Designing a nanobody against a VapC9 PIN-like protein

A leucine lies among arginines and lysines on a helical face of our target, a VapC9 PIN-like domain-containing protein from Candidatus Micrarchaeota. The binder is a nanobody, and both chains are numbered sequentially. Every structure and binding change here comes from a computer model of the interface, and none is measured.

Target: MLEAVLDTNFLMLAHQFHVDIFGELRELLGGYKAVTCEGVIRELQRLSLEKGDDSAAARYALKMLKMREVEVKSNAGEVDEWILEYCAKKGAVACTVDKELVEKLKKEGVRVVVLRGKSRLQLA

Starting nanobody: QVQLQESGGGLVQAGGSLRLSCVASGRIPDWILRVWFRQAPGKERKFVAAIWSHITDYAESVKGRFTISRDNAKNTVHLQMNSLKPEDTAVYYCHSFDFLDDDDYWGKGTQVTVSS

Folding the sequences together gives this model.
Amino acid sequence: MLEAVLDTNFLMLAHQFHVDIFGELRELLGGYKAVTCEGVIRELQRLSLEKGDDSAAARYALKMLKMREVEVKSNAGEVDEWILEYCAKKGAVACTVDKELVEKLKKEGVRVVVLRGKSRLQLA
Amino acid sequence: QVQLQESGGGLVQAGGSLRLSCVASGRIPDWILRVWFRQAPGKERKFVAAIWSHITDYAESVKGRFTISRDNAKNTVHLQMNSLKPEDTAVYYCHSFDFLDDDDYWGKGTQVTVSS
């Protein structure tokens, strides 16, 4: 089954822009399995403890991850490096809005889902 | 409204251990982040440890010495503190989020004092 790997800032889009990221991914990819890693969870934990709008988005993301039963994989090292290696090895789609990471993923031949126009997801 | 009650603080010699508990008055789902903070005299409250589902995180200063855990049947979160140092002396606070933006739950705190 096709895997879609969710990064921290991508998960926060649901609250920030009122986007149904899981519904949009299903429209775009069809059958897929959402995955993330423990490093993303720890980033969301830290963001949820900060003040400001990002904290609400992070708390919502943590709820969505549990309610949608997103698989959380162990990762060694930095989150961005794990996403690069995992997607390249498994043929997974990466879901991120980090422009630098998008360019690295494209160089490795990894398909990337991004947000366009604050309202919808599309392949980059 | 959920109420949080800490227990397990006290006076201990350096190198010793304490186990803190935070009992909630009602069920808190495991997708709600549960956190221990501490505040030393004259300092700001600082993050110590957090748990979400089964995934834990720690401040660098306590990593390897402290363990956060949860017992959902008893609505309790624990902090096992080993190899205690005088710099661990603080009031320890249990904290929980709800999904709502401004809904924080805090305990009243429990004093931990580590003598040299």

At the start, the target's Leu49 is surrounded by the binder's Leu33, Val35, Phe37, Phe47 and Phe97. CDR2 runs along target Glu38 to Arg46, while CDR1 and CDR3 reach target Arg59 to Met67. Each mutant is made from, and compared with, the best design so far, called the parent.

1. Due to W52Y, I55D and D57W in CDR2, the predicted interaction is severely undermined. In the parent, Trp52 lies against target Ile41, Gln45, Leu62, Leu65 and Lys66, Ile55 against target Glu38, Ile41 and Val72, and Asp57 forms a salt bridge with target Arg46. The mutant has no reliable pose. An aspartate near Glu38 and the removal of a charge pair are plausible costs, but we cannot separate them.

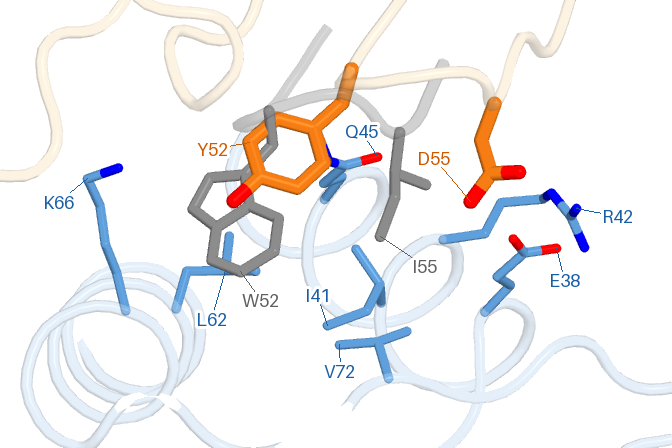
W52Y and I55D near target Glu38, Ile41 and Leu62, with old side chains gray, new ones orange and target residues blue. In every panel, a dashed line is a polar contact in that particular model; only those that persist from model to model count as bonds in the text.

2. The short version for W52F, S53K and A59G in CDR2: likely much worse binding, as modelled. Phe52 keeps only target Ile41 from the tryptophan's broad footprint. Lys53 loses the serine's hydrogen bond to target Lys66 and may be repelled by it, while Gly59 gives up a faint contact with target Arg46.

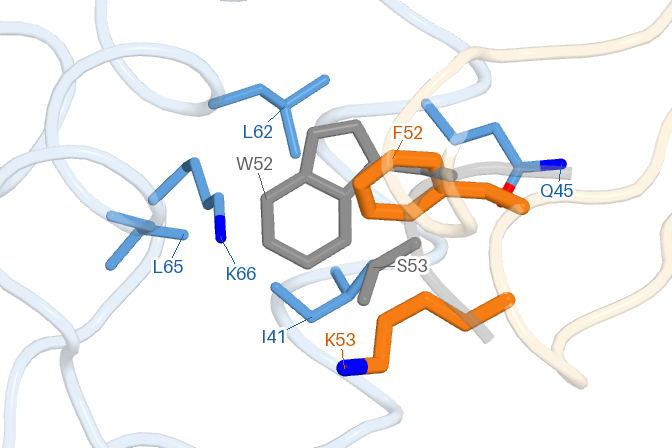
W52F and S53K beside target Ile41, Leu62 and Lys66.

3. Consider W52Y alone, which tends to worsen predicted binding greatly. Tyrosine keeps target Ile41, Gln45 and Leu62 and hydrogen-bonds to the Leu62 backbone, but loses Leu65 and Lys66. Binder Ser53 also lets go of Lys66. The new hydrogen bond apparently cannot pay for the lost contacts.

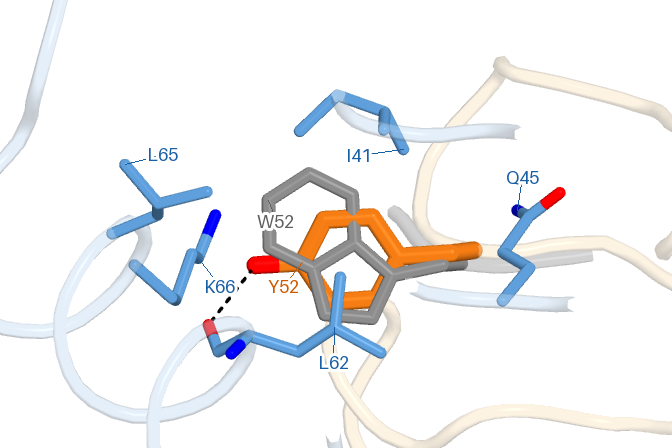
W52Y among target Ile41, Gln45, Leu62 and Lys66.

4. Due to I55V in CDR2, the modelled interaction is reinforced. Valine keeps the packing on target Glu38 and Ile41 and the backbone hydrogen bond to Gln45, and trades Val72 for Arg42. Elsewhere, binder Asp104 gains a salt bridge with target Arg59, although contacts with Gln45 and Arg46 are lost. The shorter branched side chain may let the loop settle more comfortably. This mutant becomes the parent.

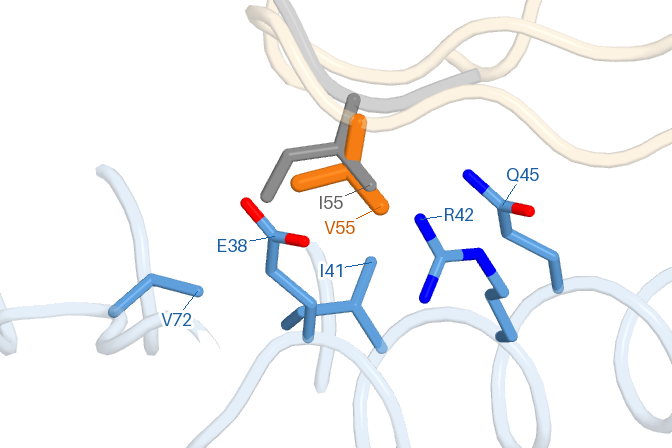
I55V beside target Glu38, Ile41, Arg42 and Val72.

5. The short version for F99P in CDR3: the model expects far weaker binding. Phe99 rests on target Arg59, Tyr60 and Lys63, whereas proline only grazes Arg59. Long basic side chains have hydrocarbon stems that an aromatic ring can cover, and that cover is probably missed here.

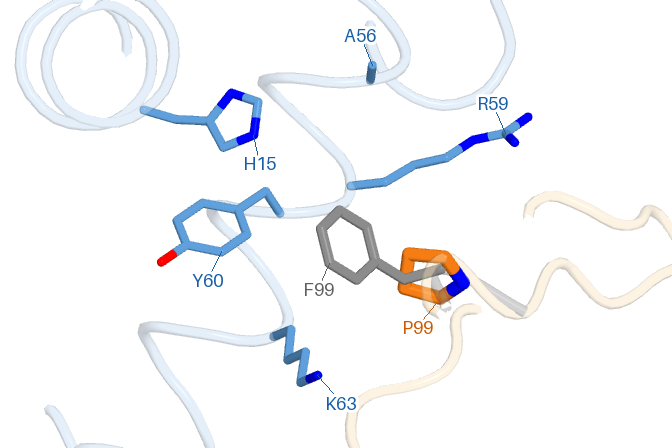
F99P near target Arg59, Tyr60 and Lys63.

6. Consider W52L in CDR2 with F97L and D104E in CDR3, which together tend to improve predicted binding. Leu52 touches only target Gln45, far less than tryptophan covers. Leu97 still packs on target Arg59, and Glu104 preserves the salt bridge to it. Meanwhile, binder Trp31 gains a hydrogen bond to the target's Leu62 backbone, and Phe99 adds target Ser48 and Leu62, as some contacts with Lys63 and Lys66 disappear. Smaller side chains may give these rings room, though no single substitution can take the credit. All three pass into the new parent.

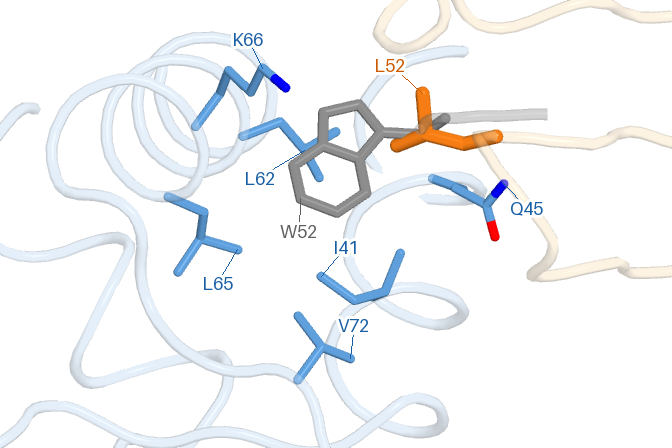
W52L near target Ile41, Gln45, Leu62 and Lys66.

7. Due to F99P, now in this parent, the computed interaction is badly undermined. Phe99 here spans target Ser48, Arg59, Leu62 and Lys63, and with proline the model finds no dependable pose. Lost packing or a stiffened loop could be responsible.

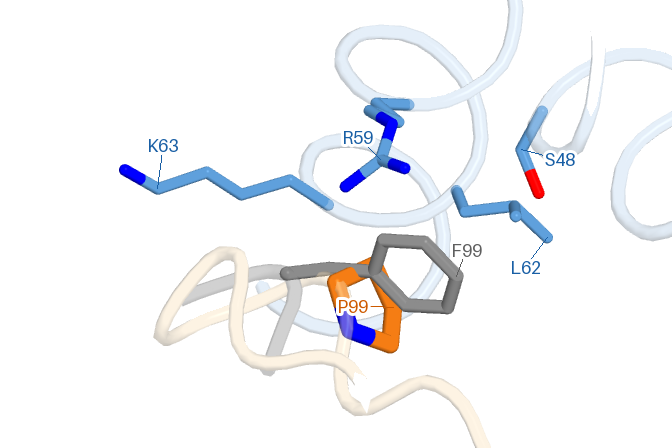
F99P with target Ser48, Arg59, Leu62 and Lys63.

8. The short version for P29S, D57T and F99P, one in each CDR: likely no change in predicted binding. Position 29 has no steady contact either way. Thr57 exchanges the salt bridge for packing on target Arg42, Gln45 and Arg46, and Pro99 holds only target Leu62. However, binder Leu52 gains Leu62, Leu100 gains target Lys63, and Asp102 pairs with target Arg59. These contacts may compensate, so the cost of Pro99 depends on its company. The parent stays.

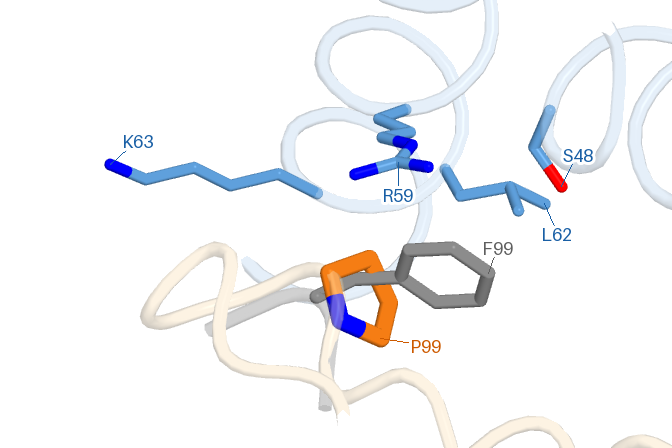
F99P, one substitution of this mutant, near target Ser48, Arg59, Leu62 and Lys63.

9. Consider L33Y in CDR1, which tends to weaken modelled binding sharply. Tyrosine packs on target Gln45 and Leu49 just as leucine does, and the only loss is between binder Phe99 and target Lys63. The contacts do not explain so large a drop, though a bulky, polar-tipped ring may fit poorly here.

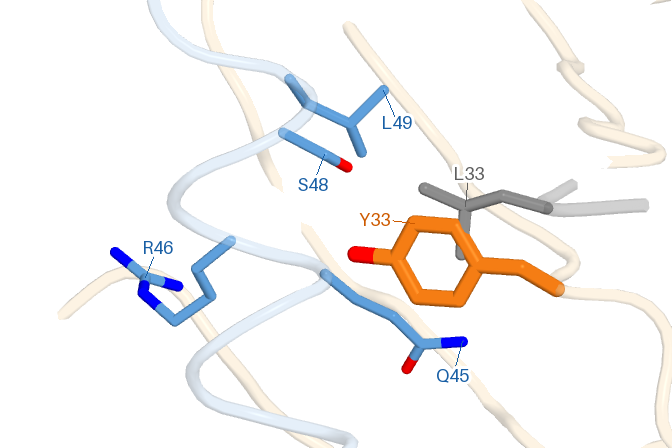
L33Y beside target Gln45 and Leu49.

10. Due to L33I in CDR1 with T56Y and D57E in CDR2, the predicted interaction is heavily undermined. Ile33 keeps target Gln45 but loses Leu49. Tyr56 retains the backbone hydrogen bond to target Arg42, and Glu57 forms salt bridges with both Arg42 and Arg46. Extra charge pairing does not rescue this mutant, and the lost Leu49 contact is one suspect.

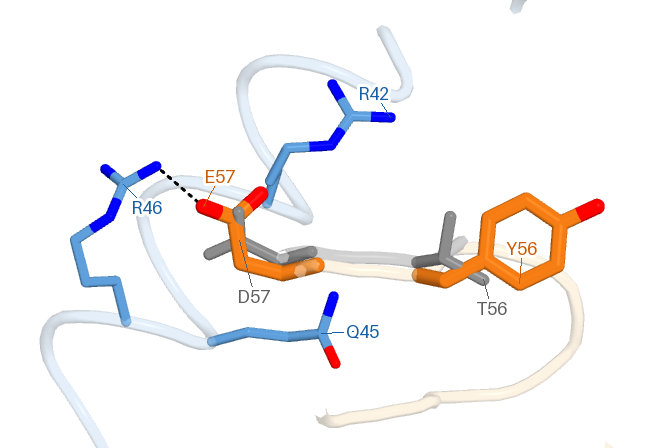
D57E and T56Y along target Arg42, Gln45 and Arg46.

11. The short version for I51W and V55Q in CDR2 with L100E in CDR3: much poorer binding is expected. In the parent, Ile51 makes no steady contact, Val55 packs on target Glu38, Ile41 and Arg42, and Leu100 lies on target Lys66. No trustworthy pose emerges. As in mutant 1, position 55 turns polar beside target Ile41, but the other substitutions could equally be at fault.

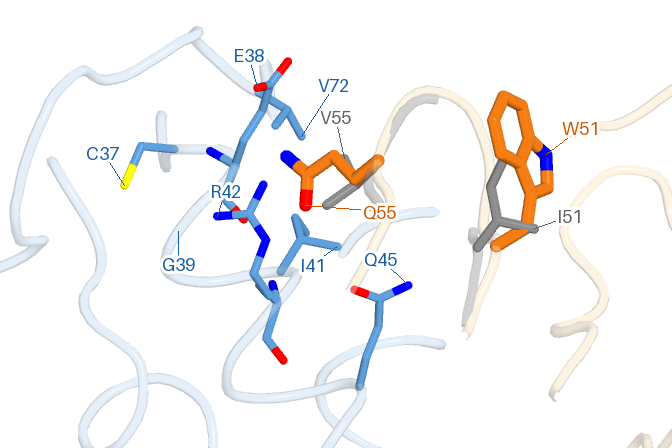
V55Q and I51W laid onto the parent's pose, near target Glu38, Ile41 and Arg42.

12. Consider D57T alone, which tends to leave predicted binding where it is. The salt bridge to target Arg46 gives way to packing on Arg42, Gln45 and Arg46, and binder Leu100 slips off target Lys66. Exposed salt bridges compete with water, which may be why packing can replace this one. The parent keeps Asp57.

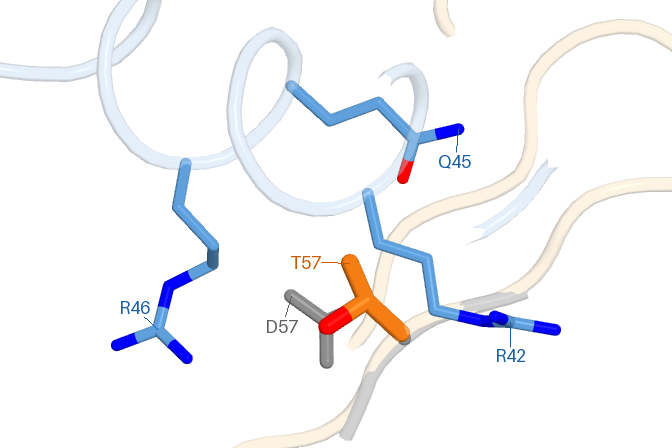
D57T against target Arg42, Gln45 and Arg46.

13. Due to H54V, Y58A and A59Q in CDR2, or rather despite them, the modelled interaction is essentially undisturbed. Val54 loses the histidine's hydrogen bond to target Glu38, and Gln59 drops a marginal contact with target Arg46. Ala58 still hydrogen-bonds to Arg46 through the backbone, which needs no tyrosine ring. None is carried forward.

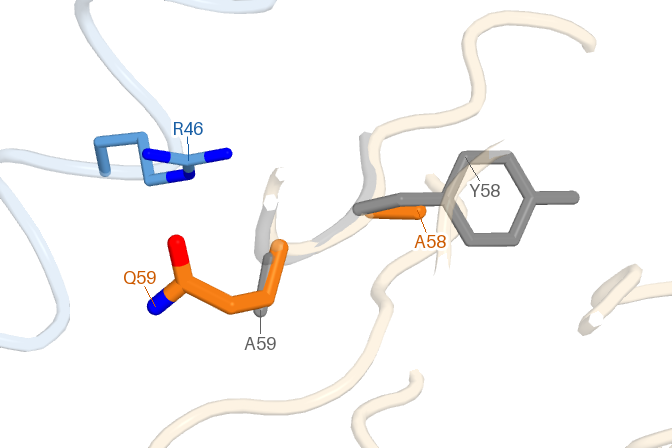
Y58A and A59Q next to target Arg46.

14. The short version for I51T and D57P in CDR2 with F99I in CDR3: likely worse binding, by the model's estimate. Thr51 just brushes target Gln45, and Pro57 replaces the salt bridge with packing much like threonine's. Ile99 keeps target Leu62 and Lys63 but loses Ser48 and Arg59. Hydrogen bonds from binder Trp31 to target Leu62 and from Thr56 to target Arg42 also vanish, so the cost may be spread across the loops.

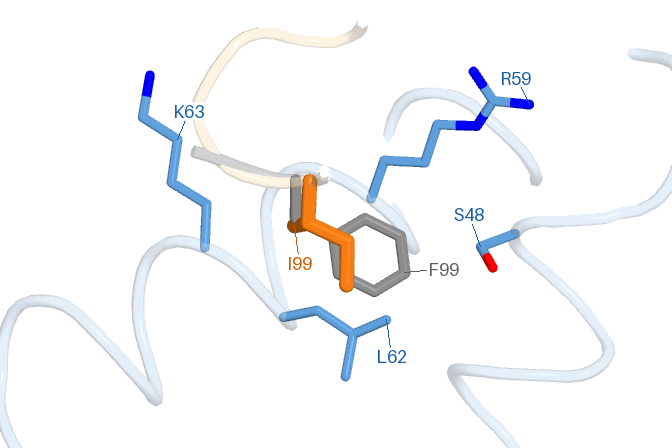
F99I among target Ser48, Arg59, Leu62 and Lys63.

15. Consider I51T and Y58K in CDR2 with D102N in CDR3, which tend to worsen computed binding drastically. The parent's Ile51 has no steady contact, Tyr58 makes its backbone bond to target Arg46, and Asp102 only skims target Arg59. The mutant cannot be placed with confidence. Adding a positive charge and removing a negative one near these arginines may cause repulsion.

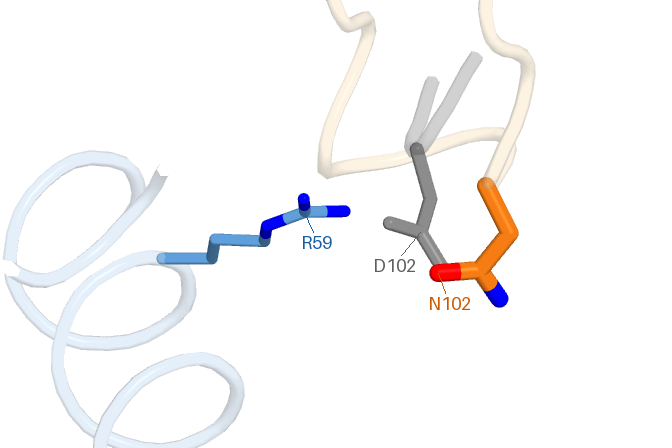
D102N laid onto the parent's pose, near target Arg59.

16. Due to L33P in CDR1, the predicted interaction is undermined. Proline keeps target Gln45 but, like isoleucine, loses Leu49. Binder Trp31 and Leu52 shift onto target Ile41, and the salt bridge from Glu104 to target Arg59 breaks. Leucine seems to offer reach without excess bulk.

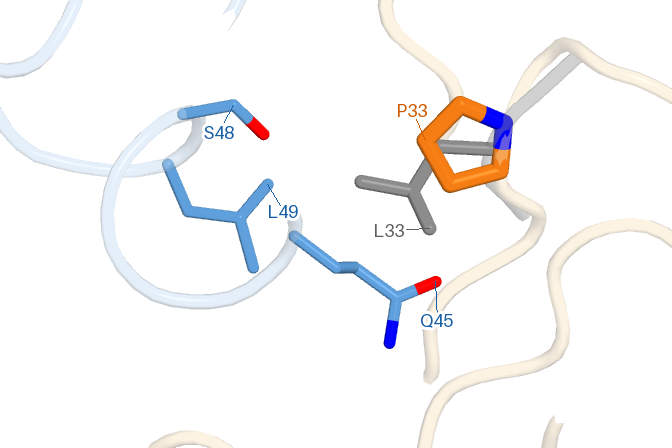
L33P beside target Gln45, Ser48 and Leu49.

17. The short version for L97I in CDR3: likely no change in modelled binding. Both isomers pack on target Arg59, suggesting that branching matters little here. The parent keeps Leu97.

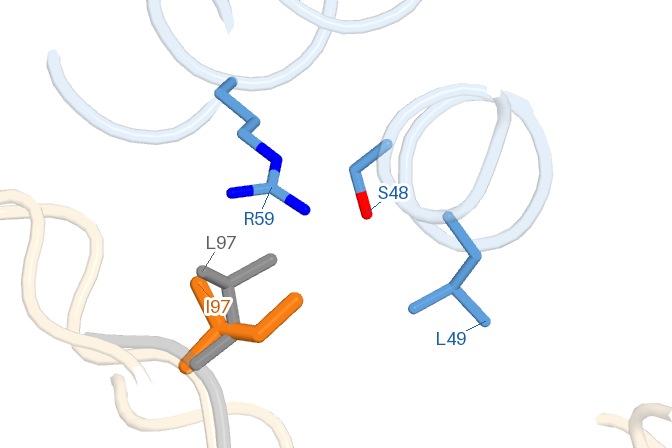
L97I near target Ser48, Leu49 and Arg59.

The best design overall is mutant 6, which carries W52L, I55V, F97L and D104E. It has a confidently modelled interface and is predicted to bind better than the start.

Final nanobody: QVQLQESGGGLVQAGGSLRLSCVASGRIPDWILRVWFRQAPGKERKFVAAILSHVTDYAESVKGRFTISRDNAKNTVHLQMNSLKPEDTAVYYCHSLDFLDDDEYWGKGTQVTVSS

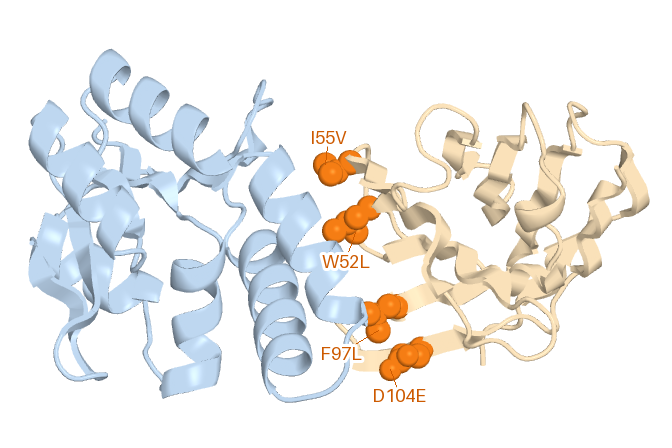
The final complex, with the target pale blue, the binder pale orange and side chains that differ from the start as orange spheres.

What does this target want? The predictions favor nonpolar cover for its Leu49, supplied by binder Leu33, Val35, Phe37 and Phe47, and a small branched side chain at binder position 55 against target Ile41. They favor Phe99 across target Ser48, Arg59, Leu62 and Lys63, with leucine or isoleucine at 97 and an acid at 104 facing Arg59. Leu52 is favored in combination with Leu97 and Glu104. Along target Arg42 and Arg46, binder positions 56 and 58 contribute backbone hydrogen bonds, and 57 accepts aspartate or threonine.

The predictions argue against tyrosine at 52, tyrosine or proline at 33, and proline at 99 on its own. More tentatively, since the evidence comes from combined substitutions, they discourage polar side chains at 55 and new lysines facing this basic surface.